Client: The target is a Staphylococcus bacteriophage protein, or possibly one domain of it: MQTLERHDIKKLEGYIKNIKHYRKELRFRGYELLENHDPENIGSSKSNIPGNPIERETLKKFSDKKYNALDNIVSSVDKLLDNVSDETFEIMKLKYWNEDGEEYTWDDIADEFFISRRTLGRRRDKWLMMLADYMAYY

The starting nanobody, numbered sequentially along its chain, is: QVQLVESGGALVQPGGSLRLSCAASGFINNIVTSRWYRQAPGKEREWVAGIVYVTGAPKYEDSVKGRFTISRDDARNTVYLQMNSLKPEDTAVYYCAKLLMDEDGGFTRYWGQGTQVTVSS

The two are predicted to dock like this:
């Protein structure tokens, strides 16, 4: 069985915890690629203006390393959330996205959901390994 | 904003039965768990039974297994505790607690004020 090292666990959890930030950054980067496009880069030295504006925009997003990295994070976390059980999703909301209070500890969550701490740890490792796989993290 | 009201506590003889209710009123979005606790005189509050709504599976403290049954009526936002074969050791104030998920993504635990159960000859 493949296991995640401690630093991998923290990094993968960081993507989940901060998913709202990454969605915002992805949207902003997409806008930057449009805003940094010179409005009509028409020079007399160029033979042809390549493609239509939609095609040029698509090519810029496809080739942009920052956009692609953000898109990989966002799409992979979204895919993870679509593929976990309803109970796991509630656990993740309580652990990662509790906006009204202190973060619940893993012990508190285990008690709340009547799961042993060991079983909860195995479930966390599983969903982090799923995210790592979706991201091609290795 | 959400209020929990327990009812059904009474004086009953050993071997008797009671059914406790915990009704939630106010705006209810998602109930994550409902739990029953009890506190006997001179003792600390202890967990008795609980249910996780998304799975529906009930859980019980060992000393009440087979005698107590937790159930729910989602239409009334009410959870019940059926207590059979009552013993003097079951004498306590029984409390309901619910963990709710808010529309804004927060979680809040609500407590009832308790209902007295007394098992005495």
């Amino acid at each position: 069985m493949q296991t995640l090292e401690r630093h991998d666990i923290k990094k993968l959890e960081g993507y989940i915890k901060n998913i709202k930030h990454y969605r915002k950054e992805l949207r902003f980067r997409g806008y930057e690629l449009l805003e940094n496009h010179d409005p009509e880069n028409i020079g007399s030295s160029k033979s042809n203006i390549p493609g239509n504006p939609i095609e040029r925009e698509t090519l810029k997003k496809f080739s942009d390393k920052k956009y692609n990295a953000l898109d990989n994070i966002v799409s992979s976390v979204d895919k993870l959330l679509d593929n976990v059980s309803d109970e796991t999703f509630e656990i993740m909301k309580l652990k990662y996205w509790n906006e009204d209070g202190e973060e619940y500890t893993w012990d508190d969550i285990a008690d709340e959901f009547f799961i042993s701490r060991r079983t909860l740890g195995r479930r966390r490792d599983k969903w982090l390994m799923m995210l790592a796989d979706y991201m091609a993290y290795y | 904003q959400v209020q929990l009201v327990e009812s059904g506590g009474a004086l009953v003889q050993p071997g008797g039965s009671l059914r406790l209710s915990c009704a939630a009123s106010g705006f209810i979005n998602n109930i994550v768990t409902s739990r029953w606790y009890r506190q006997a005189p001179g003792k600390e509050r202890e967990w008795v039974a609980g249910i996780v709504y998304v799975t529906g599976a009930p859980k019980y403290e060992d000393s009440v297994k087979g005698r107590f049954t937790i159930s729910r009526d989602d239409a009334r936002n009410t959870v019940y505790l059926q207590m059979n074969s009552l013993k003097p050791e079951d004498t306590a104030v029984y409390y309901c607690a619910k963990l709710l998920m808010d529309e804004d993504g927060g979680f809040t635990r609500y407590w009832g004020q308790g209902t007295q159960v007394t098992v005495s000859s």

Consultant: All the structures and binding outcomes here are computed predictions, and none has been measured.

Client: Would p.Val54Arg, in the binder's CDR2, count as an affinity-maturing mutation?

Consultant: No, it is predicted to erode affinity severely. Val54 rests against the target's Asp86, Glu87 and Glu90, and with arginine no reliable binding pose emerges. A positive charge looks attractive beside that acidic helix, but the long side chain probably does not fit.

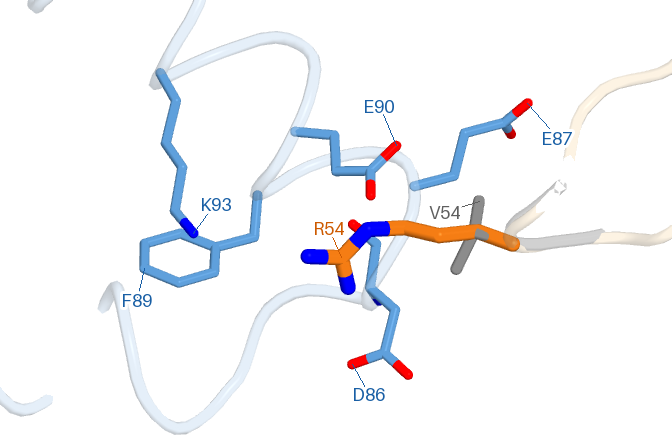
Close-up of p.Val54Arg laid onto the earlier pose, with the old side chain gray, the new one orange, and target residues including Asp86, Glu87 and Glu90 blue. Only one of the repeated predictions is pictured each time, with dashes for its possible hydrogen bonds; the text goes by what most predictions agree on, which may be fewer bonds.

Client: Is the p.Arg109Asp variant, in CDR3, going to bind the target worse?

Consultant: Yes, far worse, by prediction. Arg109 forms a salt bridge with the target's Glu112, while the variant cannot be placed with confidence. Aspartate presumably turns that attraction into repulsion.

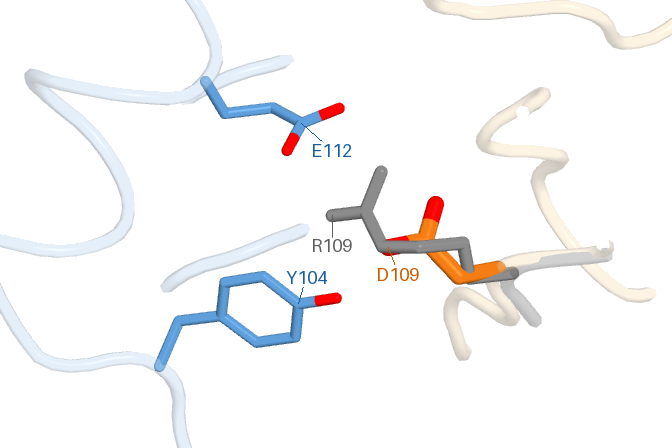
The p.Arg109Asp variant laid onto the earlier pose, beside target Tyr104 and Glu112.

Client: Does binding get worse or better with p.Phe107Ala, also in CDR3?

Consultant: Better, the predictions say, and this becomes the running best. Phe107 lies against the target's Lys93, Leu94 and Asn98. Alanine gives up that packing but keeps the backbone hydrogen bond to Asn98 and adds one to the backbone of target Glu102, while binder Met101 now reaches Leu94. Removing the ring may let the loop settle more comfortably.

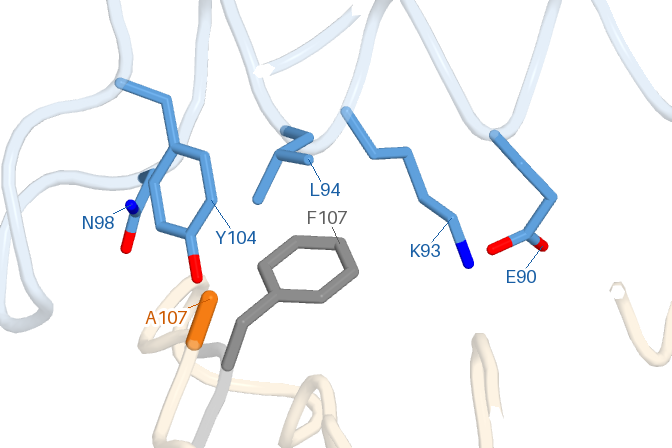
The p.Phe107Ala site, with target Lys93, Leu94 and Asn98.

Client: With Ala107 carried forward, does p.Arg109Trp reduce the binder's affinity?

Consultant: Yes, it sharply reduces predicted affinity. Tryptophan cannot make the salt bridge to target Glu112, and no convincing complex forms. Since a large neutral residue fails along with an acidic one, the positive charge is probably what matters.

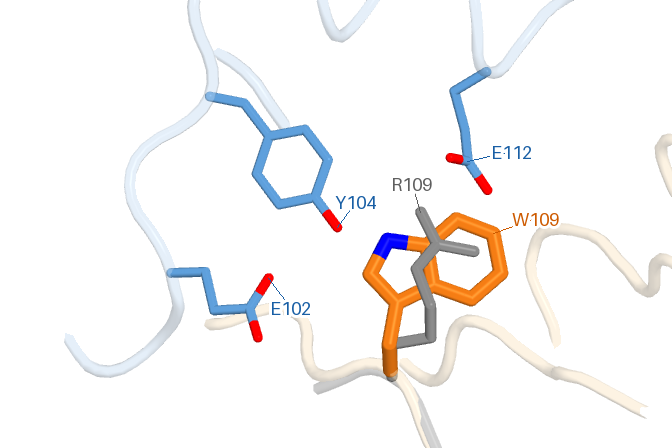
The p.Arg109Trp variant laid onto the earlier pose, near target Glu102, Tyr104 and Glu112.

Client: Would p.Gly50Ile, in CDR2, mature affinity?

Consultant: No, computed affinity falls steeply. Gly50 only grazes the target's Phe114, and the isoleucine variant has no dependable pose. Binder Trp47, Val52 and Lys59 gather around that ring, so the absence of a side chain may be what leaves room for it.

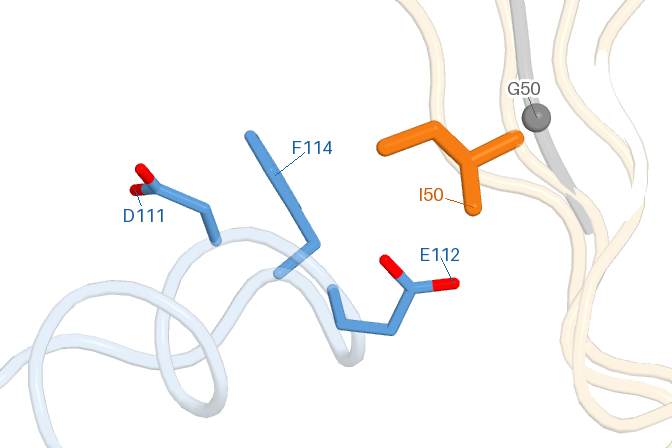
The p.Gly50Ile site, with target Asp111, Glu112 and Phe114.

Client: Is the CDR3 variant p.Leu99Asn going to bind worse?

Consultant: Yes, it is expected to bind much worse. In the running best, Leu99 nestles against the target's Leu94, Tyr104 and Glu112; with asparagine, the binder's placement becomes uncertain. A polar amide is likely a poor substitute for leucine against that partly hydrophobic surface.

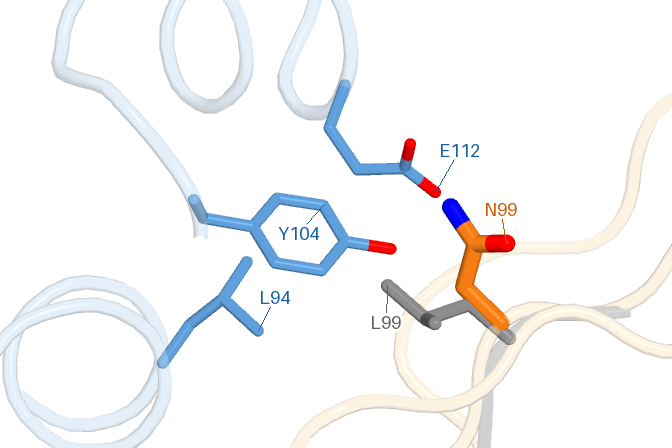
The p.Leu99Asn variant laid onto the earlier pose, among target Leu94, Tyr104 and Glu112.

Client: Can you tell me whether binding gets worse or better with p.Gly105Tyr, in CDR3?

Consultant: Better, as modelled, so Tyr105 joins Ala107 in the running best. Glycine only brushes the target's Trp97, Asn98 and Glu99, whereas tyrosine lies against Lys93 and Trp97. A ring suits both a tryptophan face and a lysine's hydrocarbon stem, but the gain could also come from replacing a flexible glycine.

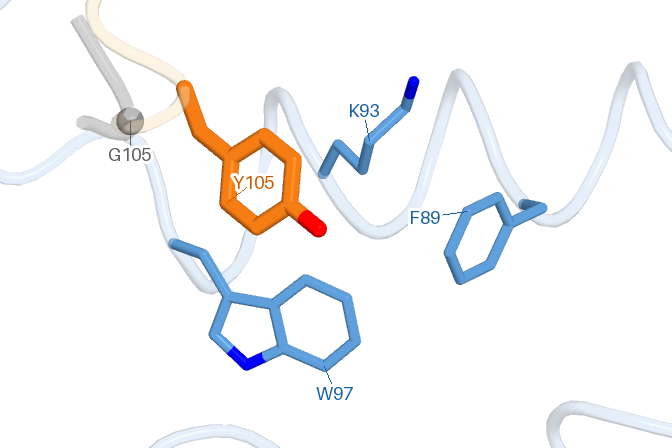
The p.Gly105Tyr site, with target Phe89, Lys93 and Trp97.

Client: Does p.Val32Asn, in CDR1, reduce affinity for the target?

Consultant: Yes, the predicted loss is large. Val32 sits against the target's Phe113, and the asparagine variant finds no trustworthy pose. The aromatic ring probably needs a nonpolar partner, since burying an amide without hydrogen bonds is costly.

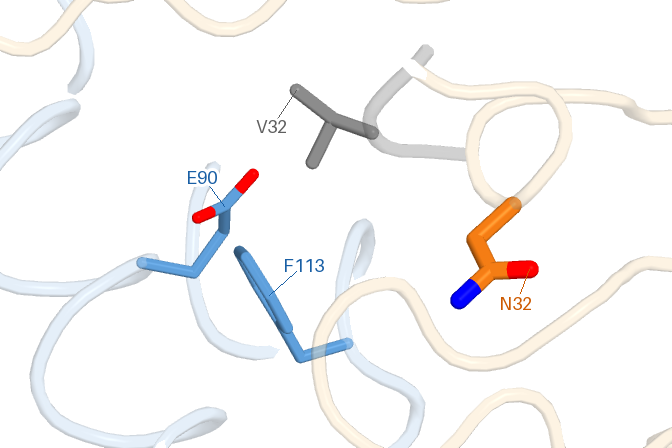
The p.Val32Asn variant laid onto the earlier pose, near target Glu90 and Phe113.

Client: Would p.Tyr105Trp be considered affinity-maturing?

Consultant: No, predicted affinity stays about flat, and tyrosine remains. Tryptophan keeps the contacts with target Lys93 and Trp97 and extends to Phe89, but covering more of that helix brings no evident benefit.

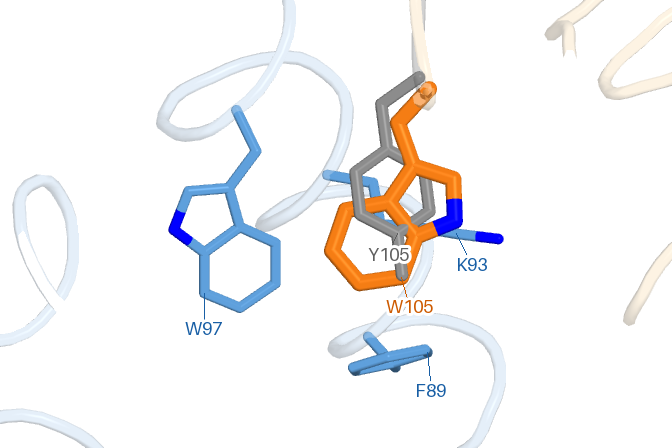
The p.Tyr105Trp site, with target Phe89, Lys93 and Trp97.

Client: Is p.Arg35Asn, in CDR1, going to make binding worse?

Consultant: Yes, far worse in the predictions. Arg35 makes salt bridges with the target's Asp111 and Glu112, hydrogen-bonds to the Asp111 backbone and leans on Phe114. Asparagine, short and neutral, hardly reaches Glu112 and Phe114.

CDR3 contacts shift too. Binder Tyr105 loses target Lys93 and Trp97, and binder Met101 trades target Leu94 for Asn98. The binder's Ala107 and Arg109 gain hydrogen bonds to the target's Glu102 and Tyr104, respectively, but these apparently cannot replace the arginine's reach and charge.

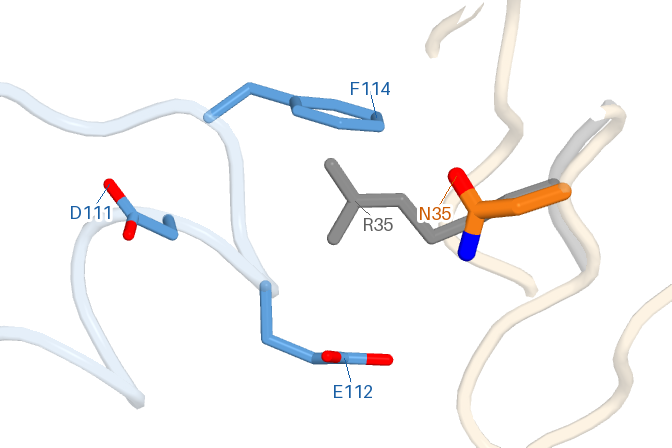
The p.Arg35Asn site, with target Asp111, Glu112 and Phe114.

Client: Does binding get worse or better with p.Pro58Thr, in CDR2?

Consultant: Better, by prediction, and the running best now carries Thr58, Tyr105 and Ala107. Proline has no consistent contact with the target, and threonine only skims its Phe114, while binder Arg35 gains packing against target Glu112. Such small changes do not clearly explain the gain, though releasing proline's backbone constraint may help nearby residues settle.

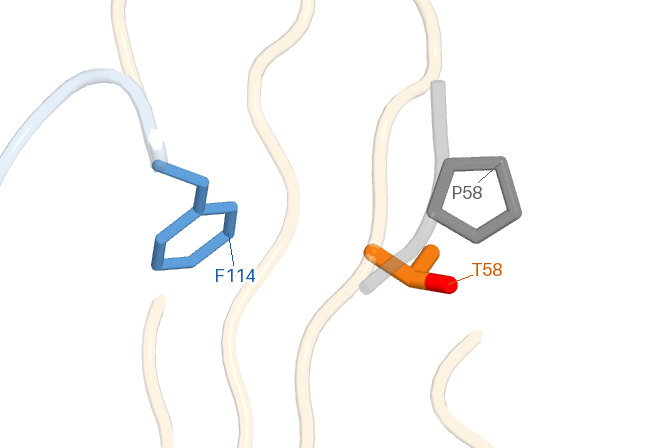
The p.Pro58Thr site, with target Phe114.

Client: Does p.Gly50Phe reduce the binder's affinity?

Consultant: Yes, it greatly reduces computed affinity. The new ring presses on target Phe114, which glycine scarcely meets, but binder Trp47 and Val52 both lose their hold on that residue. Together with the isoleucine result, this suggests that bulk at position 50 crowds the space Phe114 occupies.

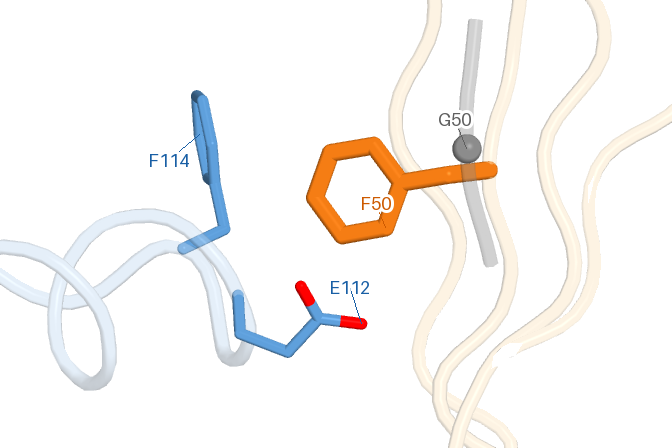
The p.Gly50Phe site, with target Glu112 and Phe114.

Client: Would p.Tyr105Phe be an affinity-maturing mutation?

Consultant: No, modelled affinity is roughly level, so the running best stands. Phenylalanine meets target Lys93 and Trp97 just as tyrosine does, which suggests the hydroxyl contributes little.

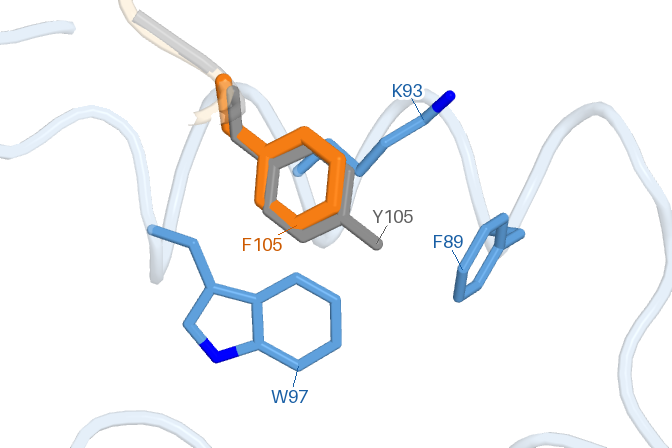
The p.Tyr105Phe site, with target Phe89, Lys93 and Trp97.

Client: Is p.Asp104Gly, next door in CDR3, going to bind worse?

Consultant: No, it is predicted to bind about equally, and Asp104 stays. Aspartate and glycine each make only glancing contact with target Trp97, so this side chain seems to matter little to the interface.

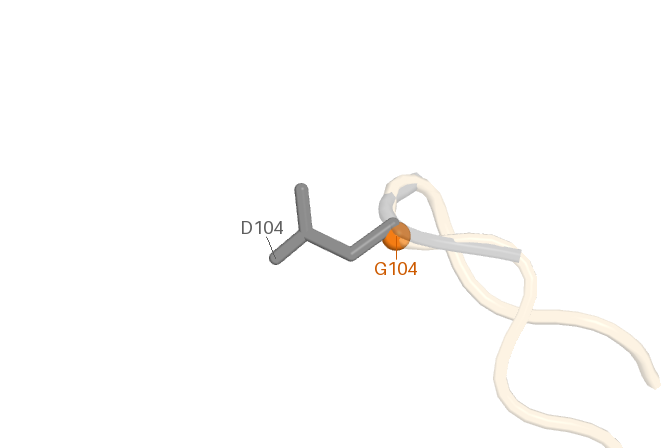
The p.Asp104Gly site, with no target residue close enough to be drawn.

Client: Can you tell me whether binding gets worse or better with p.Val54His?

Consultant: Much worse, according to the predictions. Histidine keeps valine's contacts with target Asp86, Glu87 and Glu90 and even adds a hydrogen bond to Glu90, so the contacts do not explain the loss. With arginine also faring badly, the site may simply prefer a compact side chain.

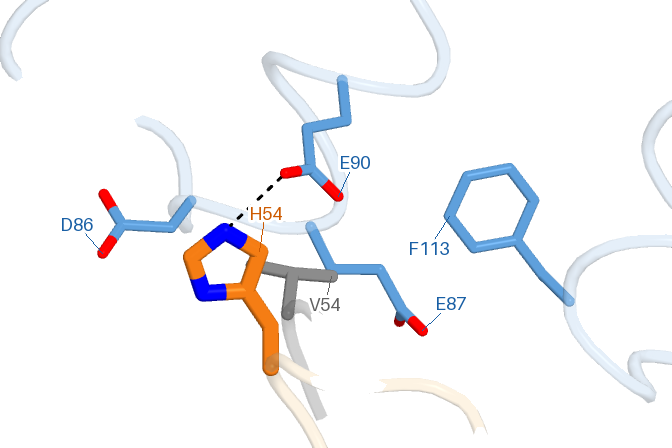
The p.Val54His site, with target Asp86, Glu87, Glu90 and Phe113.

Client: Does p.Tyr105Asn reduce affinity?

Consultant: No, it leaves predicted affinity about as it is, and tyrosine is kept. Asparagine gives up the packing on target Lys93 and Trp97 and only brushes Asp100 and Gly101. Binder Asn30 loses its hydrogen bond to target Glu90, and binder Met101 moves from target Leu94 to Asn98. Those losses cost surprisingly little, so the advantage over glycine at 105 may owe more to loop conformation than to aromatic packing.

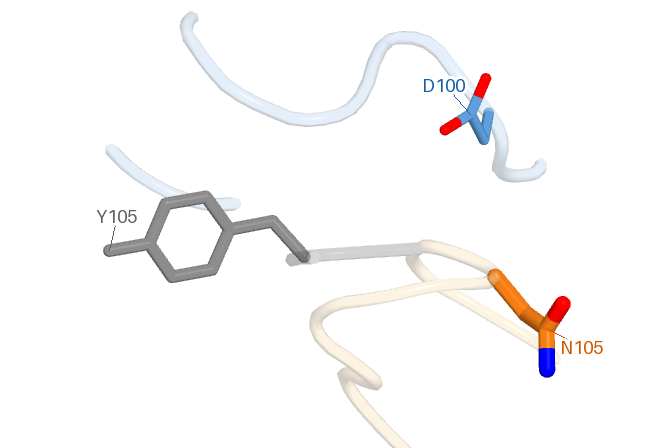
The p.Tyr105Asn site near target Asp100, with the old binder laid onto the new pose.

Client: Which design is best overall?

Consultant: The one combining p.Pro58Thr, p.Gly105Tyr and p.Phe107Ala. It is predicted to bind far better than the start, with a confidently modelled interface. Its sequence is: QVQLVESGGALVQPGGSLRLSCAASGFINNIVTSRWYRQAPGKEREWVAGIVYVTGATKYEDSVKGRFTISRDDARNTVYLQMNSLKPEDTAVYYCAKLLMDEDYGATRYWGQGTQVTVSS

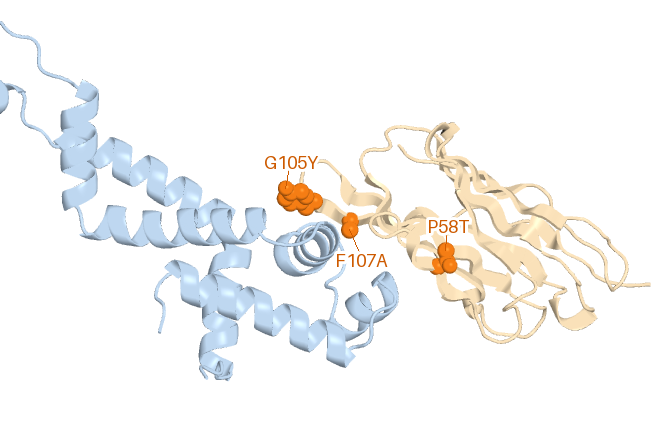
The whole final complex, with the target pale blue, the binder pale orange, and the side chains of Thr58, Tyr105 and Ala107 as orange spheres.

Client: What does this target want from a binder?

Consultant: The predictions favor a close fit around the target's Asp111 to Phe114. Its acidic half calls for arginines at binder positions 35 and 109. In the final model, Arg35 hydrogen-bonds to the backbone at target Asp111 and Glu112, while Arg109 forms a salt bridge with Glu112 and a hydrogen bond to target Tyr104. Binder Thr33 also hydrogen-bonds to Glu112, though no variant tests it.

The aromatic half favors nonpolar partners and space: binder Val32 against target Phe113, and binder Trp47 and Val52 around target Phe114, with Gly50 apparently leaving room. Nearby, the favored binder residues are a hydrophobic Leu99 against target Leu94 and Tyr104, and a compact Val54 against the acidic helix.

Elsewhere in the binder, the predictions prefer alanine to phenylalanine at 107 and threonine to proline at 58. At 105, tyrosine beats glycine, and tryptophan, phenylalanine and asparagine do about as well as tyrosine. The mutations to avoid, on these predictions, are those that replace either arginine, put a polar amide at 32 or 99, add bulk at 50, or place a larger polar residue at 54, even one whose charge seems to match the target.